# Fitting a nanobody to a possible adhesin/hemolysin

The site on this target, a possible adhesin/hemolysin from Eubacteriales (perhaps one domain of it), posed a mixed chemical problem. Leucines, valines and aromatic rings lay among amides, hydroxyls and an aspartate, so a binder had to cover nonpolar surface without depriving polar groups of hydrogen bonds. All structures and binding outcomes here were predictions from modeled complexes, not measurements.

Target sequence: MFESALGYNKSNADVLMKQIYDKLSKSGAIVGKLDQYGQRYTVDMLIEGVNGKVATVRTGWILKTGSNIPELTTIYVK

Starting nanobody: QVQLQESGGGLVQPGGSLRLSCAASGSISSINIMGWYRQTPGNQRELVATINSNGGTAYADSLKGRFTISRENAENTVYLQMNSLKPEDTAIYYCKYEQILNLLNIGTYWGQGTQVTVSS

Numbering runs sequentially along each chain, without an antibody scheme. Every change was made in the nanobody, and each step was built on and compared with the working design, the best so far.

## The CDR3 tip and the L34–Q39 edge

In the starting model, binder L103 of CDR3 sat in a hydrophobic patch formed by target L24, Y41, V43 and W61. CDR1 and CDR2 covered the strand residues around target L34 and Q39.

Step 1 combined I51→L in CDR2 with N102→G in CDR3, and was predicted to bind far worse. I51 had only grazed target L34, while N102 had rested against target S25. The variant had no reliable placement. Glycine may have loosened the loop beside L103, but the two changes could not be separated.

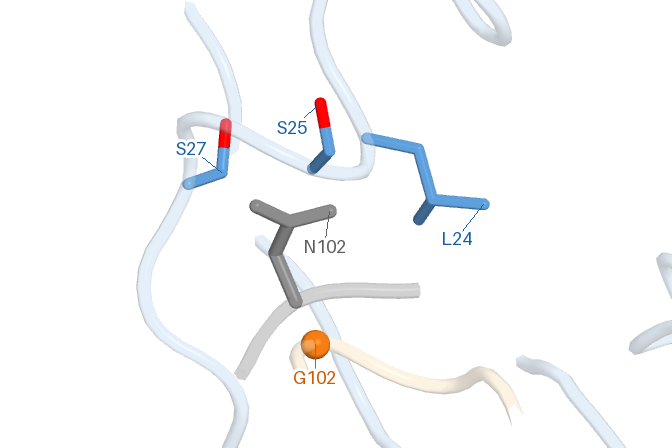
N102→G near target L24, S25 and S27, with the old side chain in gray, the new residue in orange and the target in blue. The close-ups each come from a single predicted structure, whose polar contacts are dashed; the text goes by what most predictions agree on, which may be fewer bonds.

Step 2, I33→W in CDR1 with T50→R in CDR2, was expected to hurt greatly. I33 had lain against target Q39 and T50 had brushed target L34; afterward, no convincing complex emerged. Two large side chains, one charged, may have crowded this edge, though either alone could have been responsible.

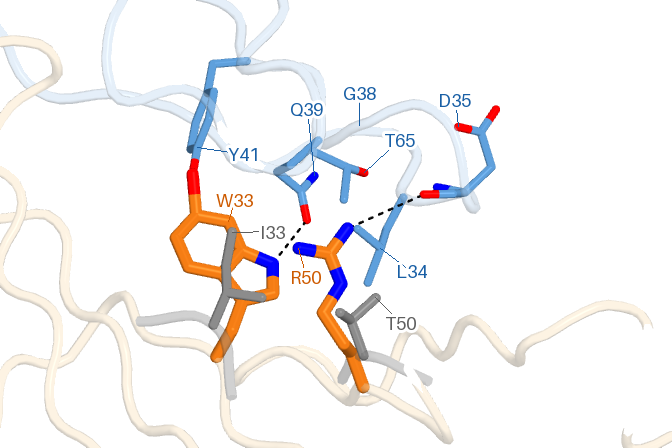
I33→W and T50→R with target L34, D35, Q39 and Y41.

Step 3 paired E98→Q and L103→W in CDR3, and was predicted to be harmless but no improvement. E98 had skimmed target L63 and S67, whereas Q98 leaned on L63 and hydrogen-bonded to the target's S67 backbone and N68. W103 kept leucine's partners and added target P70. Binder T108 also gained a hydrogen bond to target N68, but binder N102 and L104 lost target S25 and L24, respectively. Gains and losses may have canceled, and the pair was not kept.

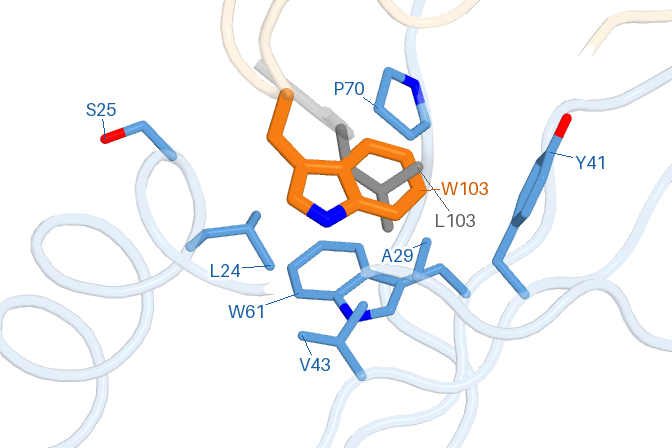
L103→W among target L24, Y41, V43, W61 and P70.

Step 4 made L103→W alone, giving what was expected to be a much weaker binder. Leucine's seat in the hydrophobic patch gave way to an uncertain pose. Set beside step 3, this suggested that the bulky indole was a liability for which Q98 had compensated.

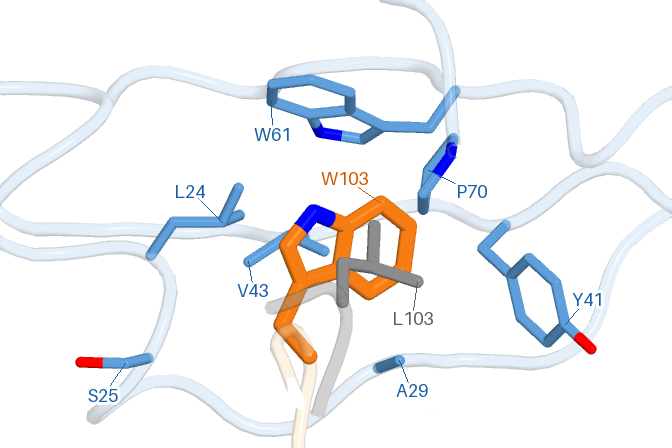
L103→W with target L24, A29, Y41, V43 and W61.

In step 5, N52→L in CDR2 was predicted to be very harmful. N52 had touched target L34 and hydrogen-bonded to target Q39, and the variant could not be placed with confidence. Leucine is roughly asparagine's size but has no amide, so the missing hydrogen bond was a plausible cause.

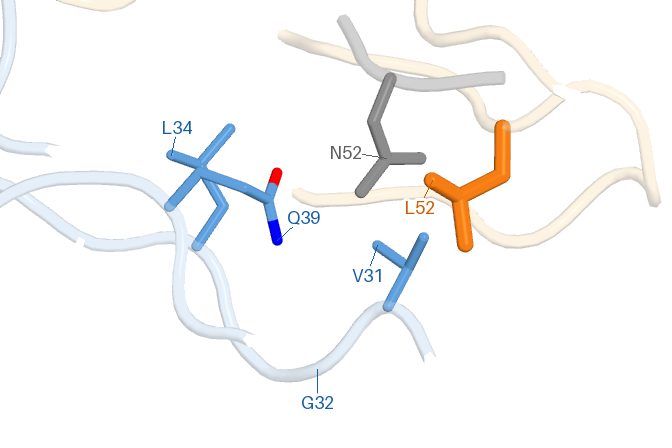
N52→L near target V31, G32, L34 and Q39.

Step 6, I31→F in CDR1, was expected to make little difference. Isoleucine had contacted target V31, and the ring reached target Q39 and Y41 as well, while binder I106 picked up target N68. The wider contact brought no predicted advantage, so I31 stayed.

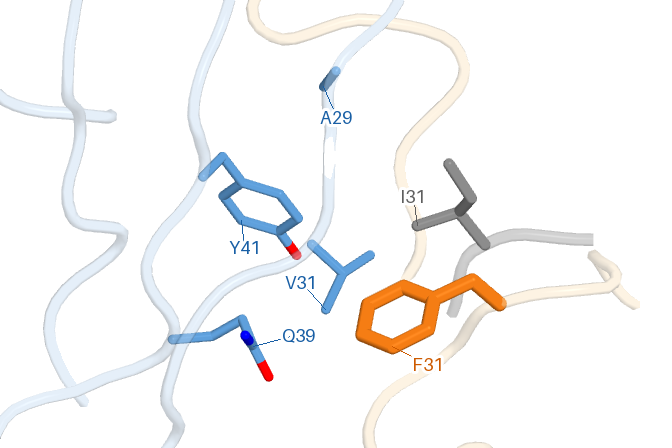
I31→F beside target A29, V31, Q39 and Y41.

With N102→Q and L103→F in CDR3, step 7 was predicted to bind worse. The original pair had covered target S25 and the hydrophobic patch; the new pair yielded no dependable arrangement. A rigid ring may have fitted less well than leucine, although the longer amide could also have contributed.

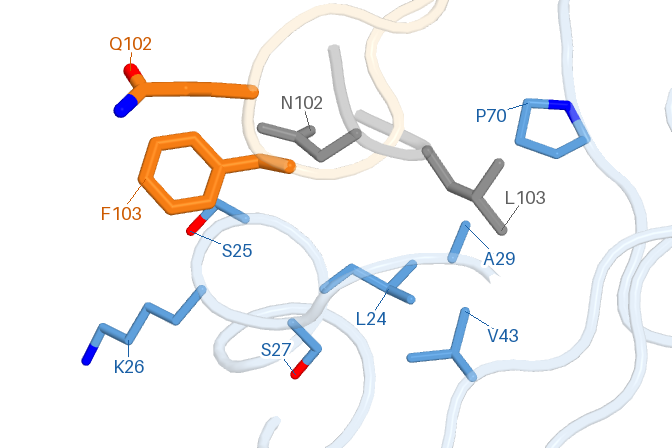
L103→F and N102→Q laid onto the earlier design's pose, near target L24, S25, V43 and P70.

Step 8, N52→M in CDR2, was expected to hurt severely. Asparagine had engaged target L34 and Q39, but with methionine the binding mode was unresolved. A flexible nonpolar side chain thus fared like a branched one, again pointing to a need for the small amide.

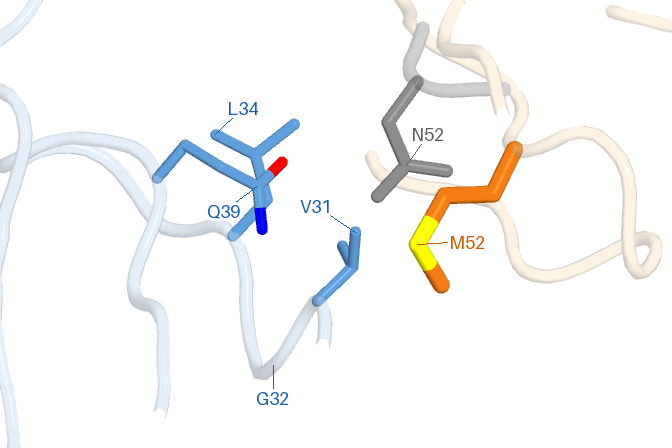
N52→M with target V31, G32, L34 and Q39.

## The CDR2 flank and the CDR1 rim

T57→N in CDR2, step 9, was predicted to be neutral. Both side chains only brushed target L34, although binder T50 settled more closely against that leucine. So marginal a position probably had little reason to prefer either small polar residue, and threonine remained.

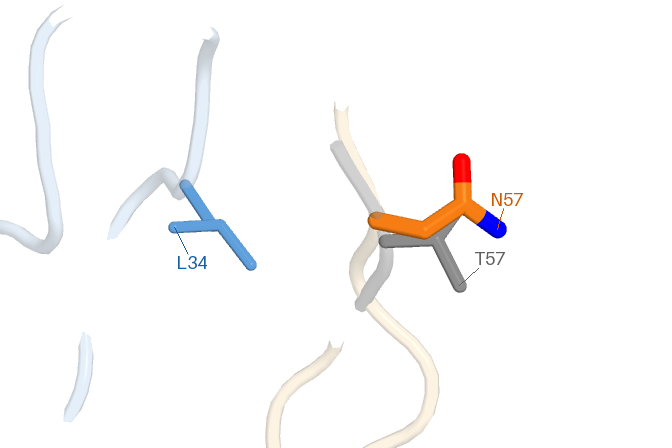
T57→N beside target L34.

Step 10 made Y59→A in CDR2, which was expected neither to help nor to hurt. Tyrosine had only a glancing contact with target Q36, and alanine had no lasting one. The ring apparently contributed little to binding, and the starting sequence remained the working design.

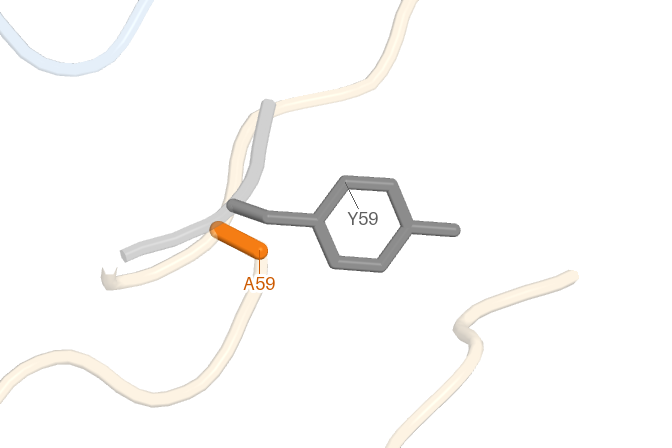
Y59→A, with no target residue close enough to be drawn.

In step 11, I31→L in CDR1 was predicted to be helpful, and it entered the working design. Isoleucine had rested on target V31, yet leucine merely grazed target A29 and V31. These contacts did not explain the gain. Moving the side chain's branch away from the backbone might have eased the loop's conformation.

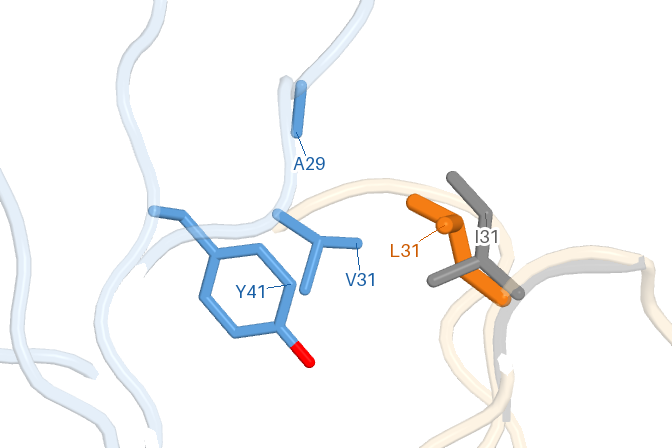
I31→L near target A29, V31 and Y41.

## The hydrophobic patch and its surroundings

Step 12 brought I106→F and T108→I into CDR3, and was expected to be a far weaker binder. In the working design, I106 lay against target L63 and P70, and T108 lightly touched target N68. The variant found no trustworthy pose. The ring may have been too large, or the lost hydroxyl may have mattered beside the target's amide.

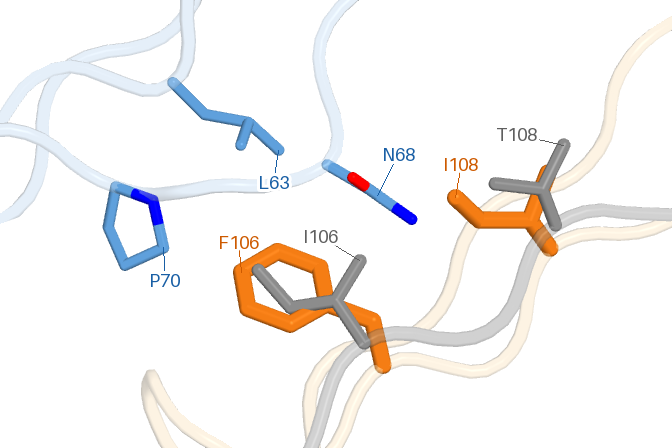
I106→F and T108→I with target L63, N68 and P70.

G56→L in CDR2, step 13, was predicted to be highly harmful. Glycine had scarcely met target L34, yet its replacement left the complex ill defined. Glycine permits tight turns and close approaches, and leucine may have disrupted either.

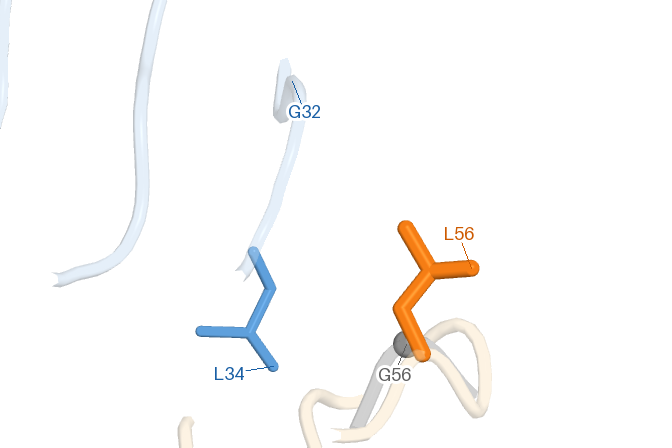
G56→L near target G32 and L34.

Step 14, L103→I in CDR3, was predicted to bind much worse. Isoleucine retained target L24, Y41 and W61 but exchanged V43 for P70. Since the two residues are isomers, the loss probably reflected shape: branching next to the backbone may have filled the patch less snugly.

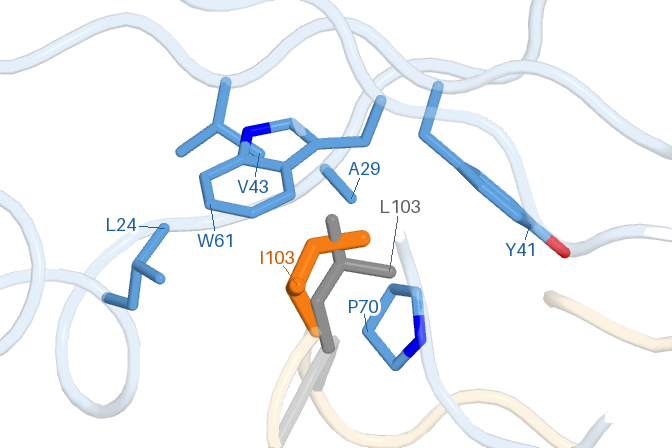
L103→I among target L24, Y41, V43, W61 and P70.

For step 15, I100→V in CDR3, binding was expected to stay about the same. I100 made only slight contact with target Y41 in the working design, and valine sat more firmly against the ring. Either branched aliphatic residue seemed adequate, and isoleucine was retained.

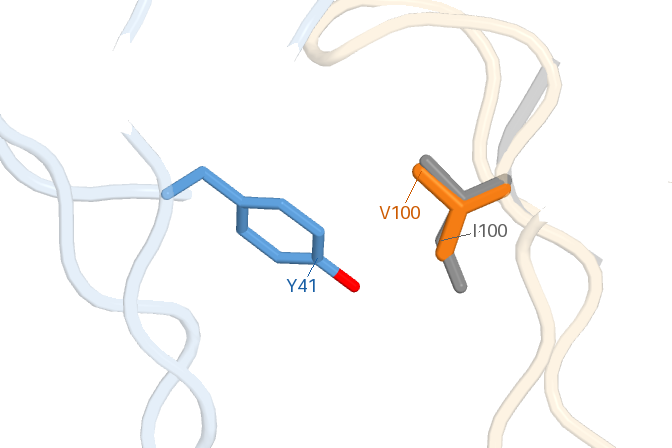
I100→V beside target Y41.

Step 16, L31→H in CDR1, was predicted to be harmless, without being helpful. Where leucine had skimmed target A29 and V31, histidine contacted V31 and Y41 and hydrogen-bonded to the latter. Meanwhile binder L103 lost target V43, which may have offset the new bond. L31 stayed.

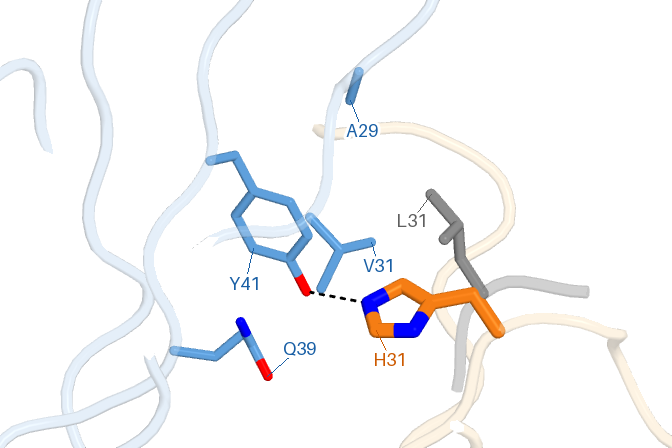
L31→H with target A29, V31, Q39 and Y41.

## The S67–N68 loop and the nearby strands

Step 17 made E98→Q in CDR3, which was expected to help and was carried forward. As in step 3, faint contacts with target L63 and S67 became a firm contact with L63 and hydrogen bonds to the S67 backbone and N68. Binder L103 also reached target P70. Glutamine can donate as well as accept hydrogen bonds and costs less to desolvate than glutamate, which likely suited this uncharged polar loop.

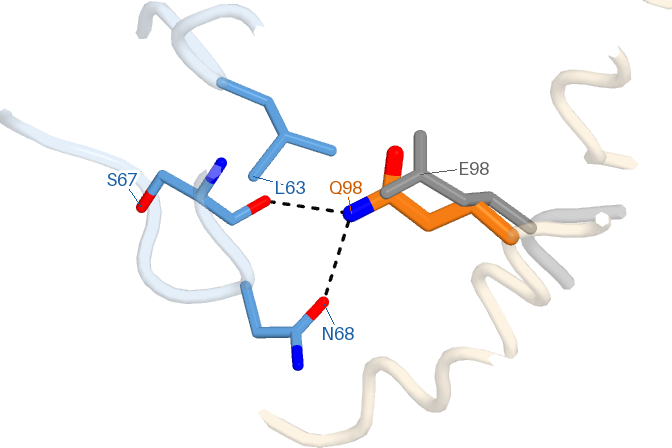
E98→Q near target L63, S67 and N68.

Step 18 joined I33→L in CDR1 with G107→T in CDR3; the variant was predicted to bind better and became the working design. L33 kept isoleucine's contact with target Q39 and added target L34. T107 brushed target N68, where glycine had made no stable contact, and binder N54 came against target V31. Better nonpolar coverage of L34 was a reasonable explanation, but neither change was tested alone.

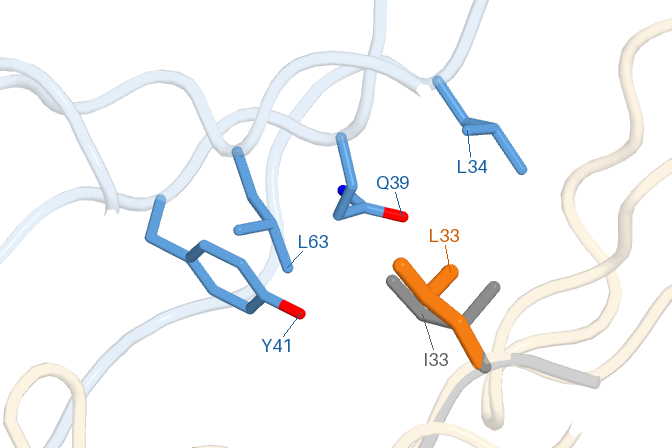
I33→L with target L34, Q39, Y41 and L63.

In step 19, N54→L in CDR2 and I106→V in CDR3 were together expected to leave binding essentially unchanged. L54 met target V31 as asparagine had, and V106 preserved isoleucine's contacts with target L63, N68 and P70. Binder I100 gained target L63. Much the same surface seemed to be covered, and neither change was adopted.

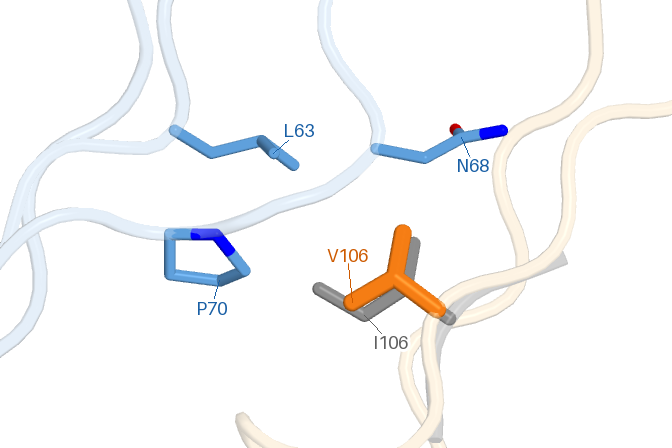
I106→V beside target L63, N68 and P70.

## The whole interface

The best design came from step 18 and carried I31→L, I33→L, E98→Q and G107→T. It was expected to be a far stronger binder than the start, and its interface was modeled with confidence.

Final nanobody: QVQLQESGGGLVQPGGSLRLSCAASGSISSLNLMGWYRQTPGNQRELVATINSNGGTAYADSLKGRFTISRENAENTVYLQMNSLKPEDTAIYYCKYQQILNLLNITTYWGQGTQVTVSS

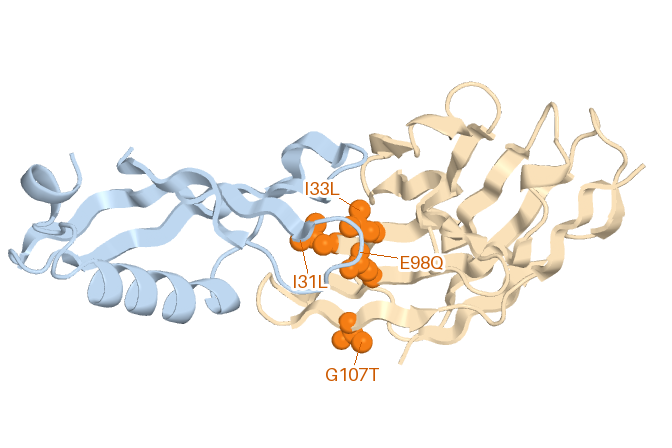
The final complex, with the target in pale blue, the binder in pale orange and side chains that differ from the start as orange spheres.

The predictions favored leucine at binder position 103, which finally contacted target L24, A29, Y41, V43, W61 and P70. Aliphatic neighbors extended that cover, with binder L104 on target Y21 and L24, and binder I106 on target L63, N68 and P70.

Around this center they favored neutral amides: binder N52 bonded to target Q39, and binder Q98 to the target's S67 backbone and N68. The final model also held hydrogen bonds from binder T108 to target N68 and from framework D61 to target Q36. In CDR1, leucine was preferred to isoleucine at 31, with histidine comparable to leucine, while L33 was favored in combination with T107.

The predictions argued against aromatic residues or isoleucine at binder position 103, nonpolar replacements for N52, and leucine in place of G56. They also disfavored the bulky pairs W33/R50 and F106/I108, and L51 together with G102. Binder positions 57, 59 and 100 tolerated the changes tried. Overall, the models favored well-fitted aliphatic side chains bordered by matched hydrogen bonds, and extra contacts alone were a poor guide to predicted binding.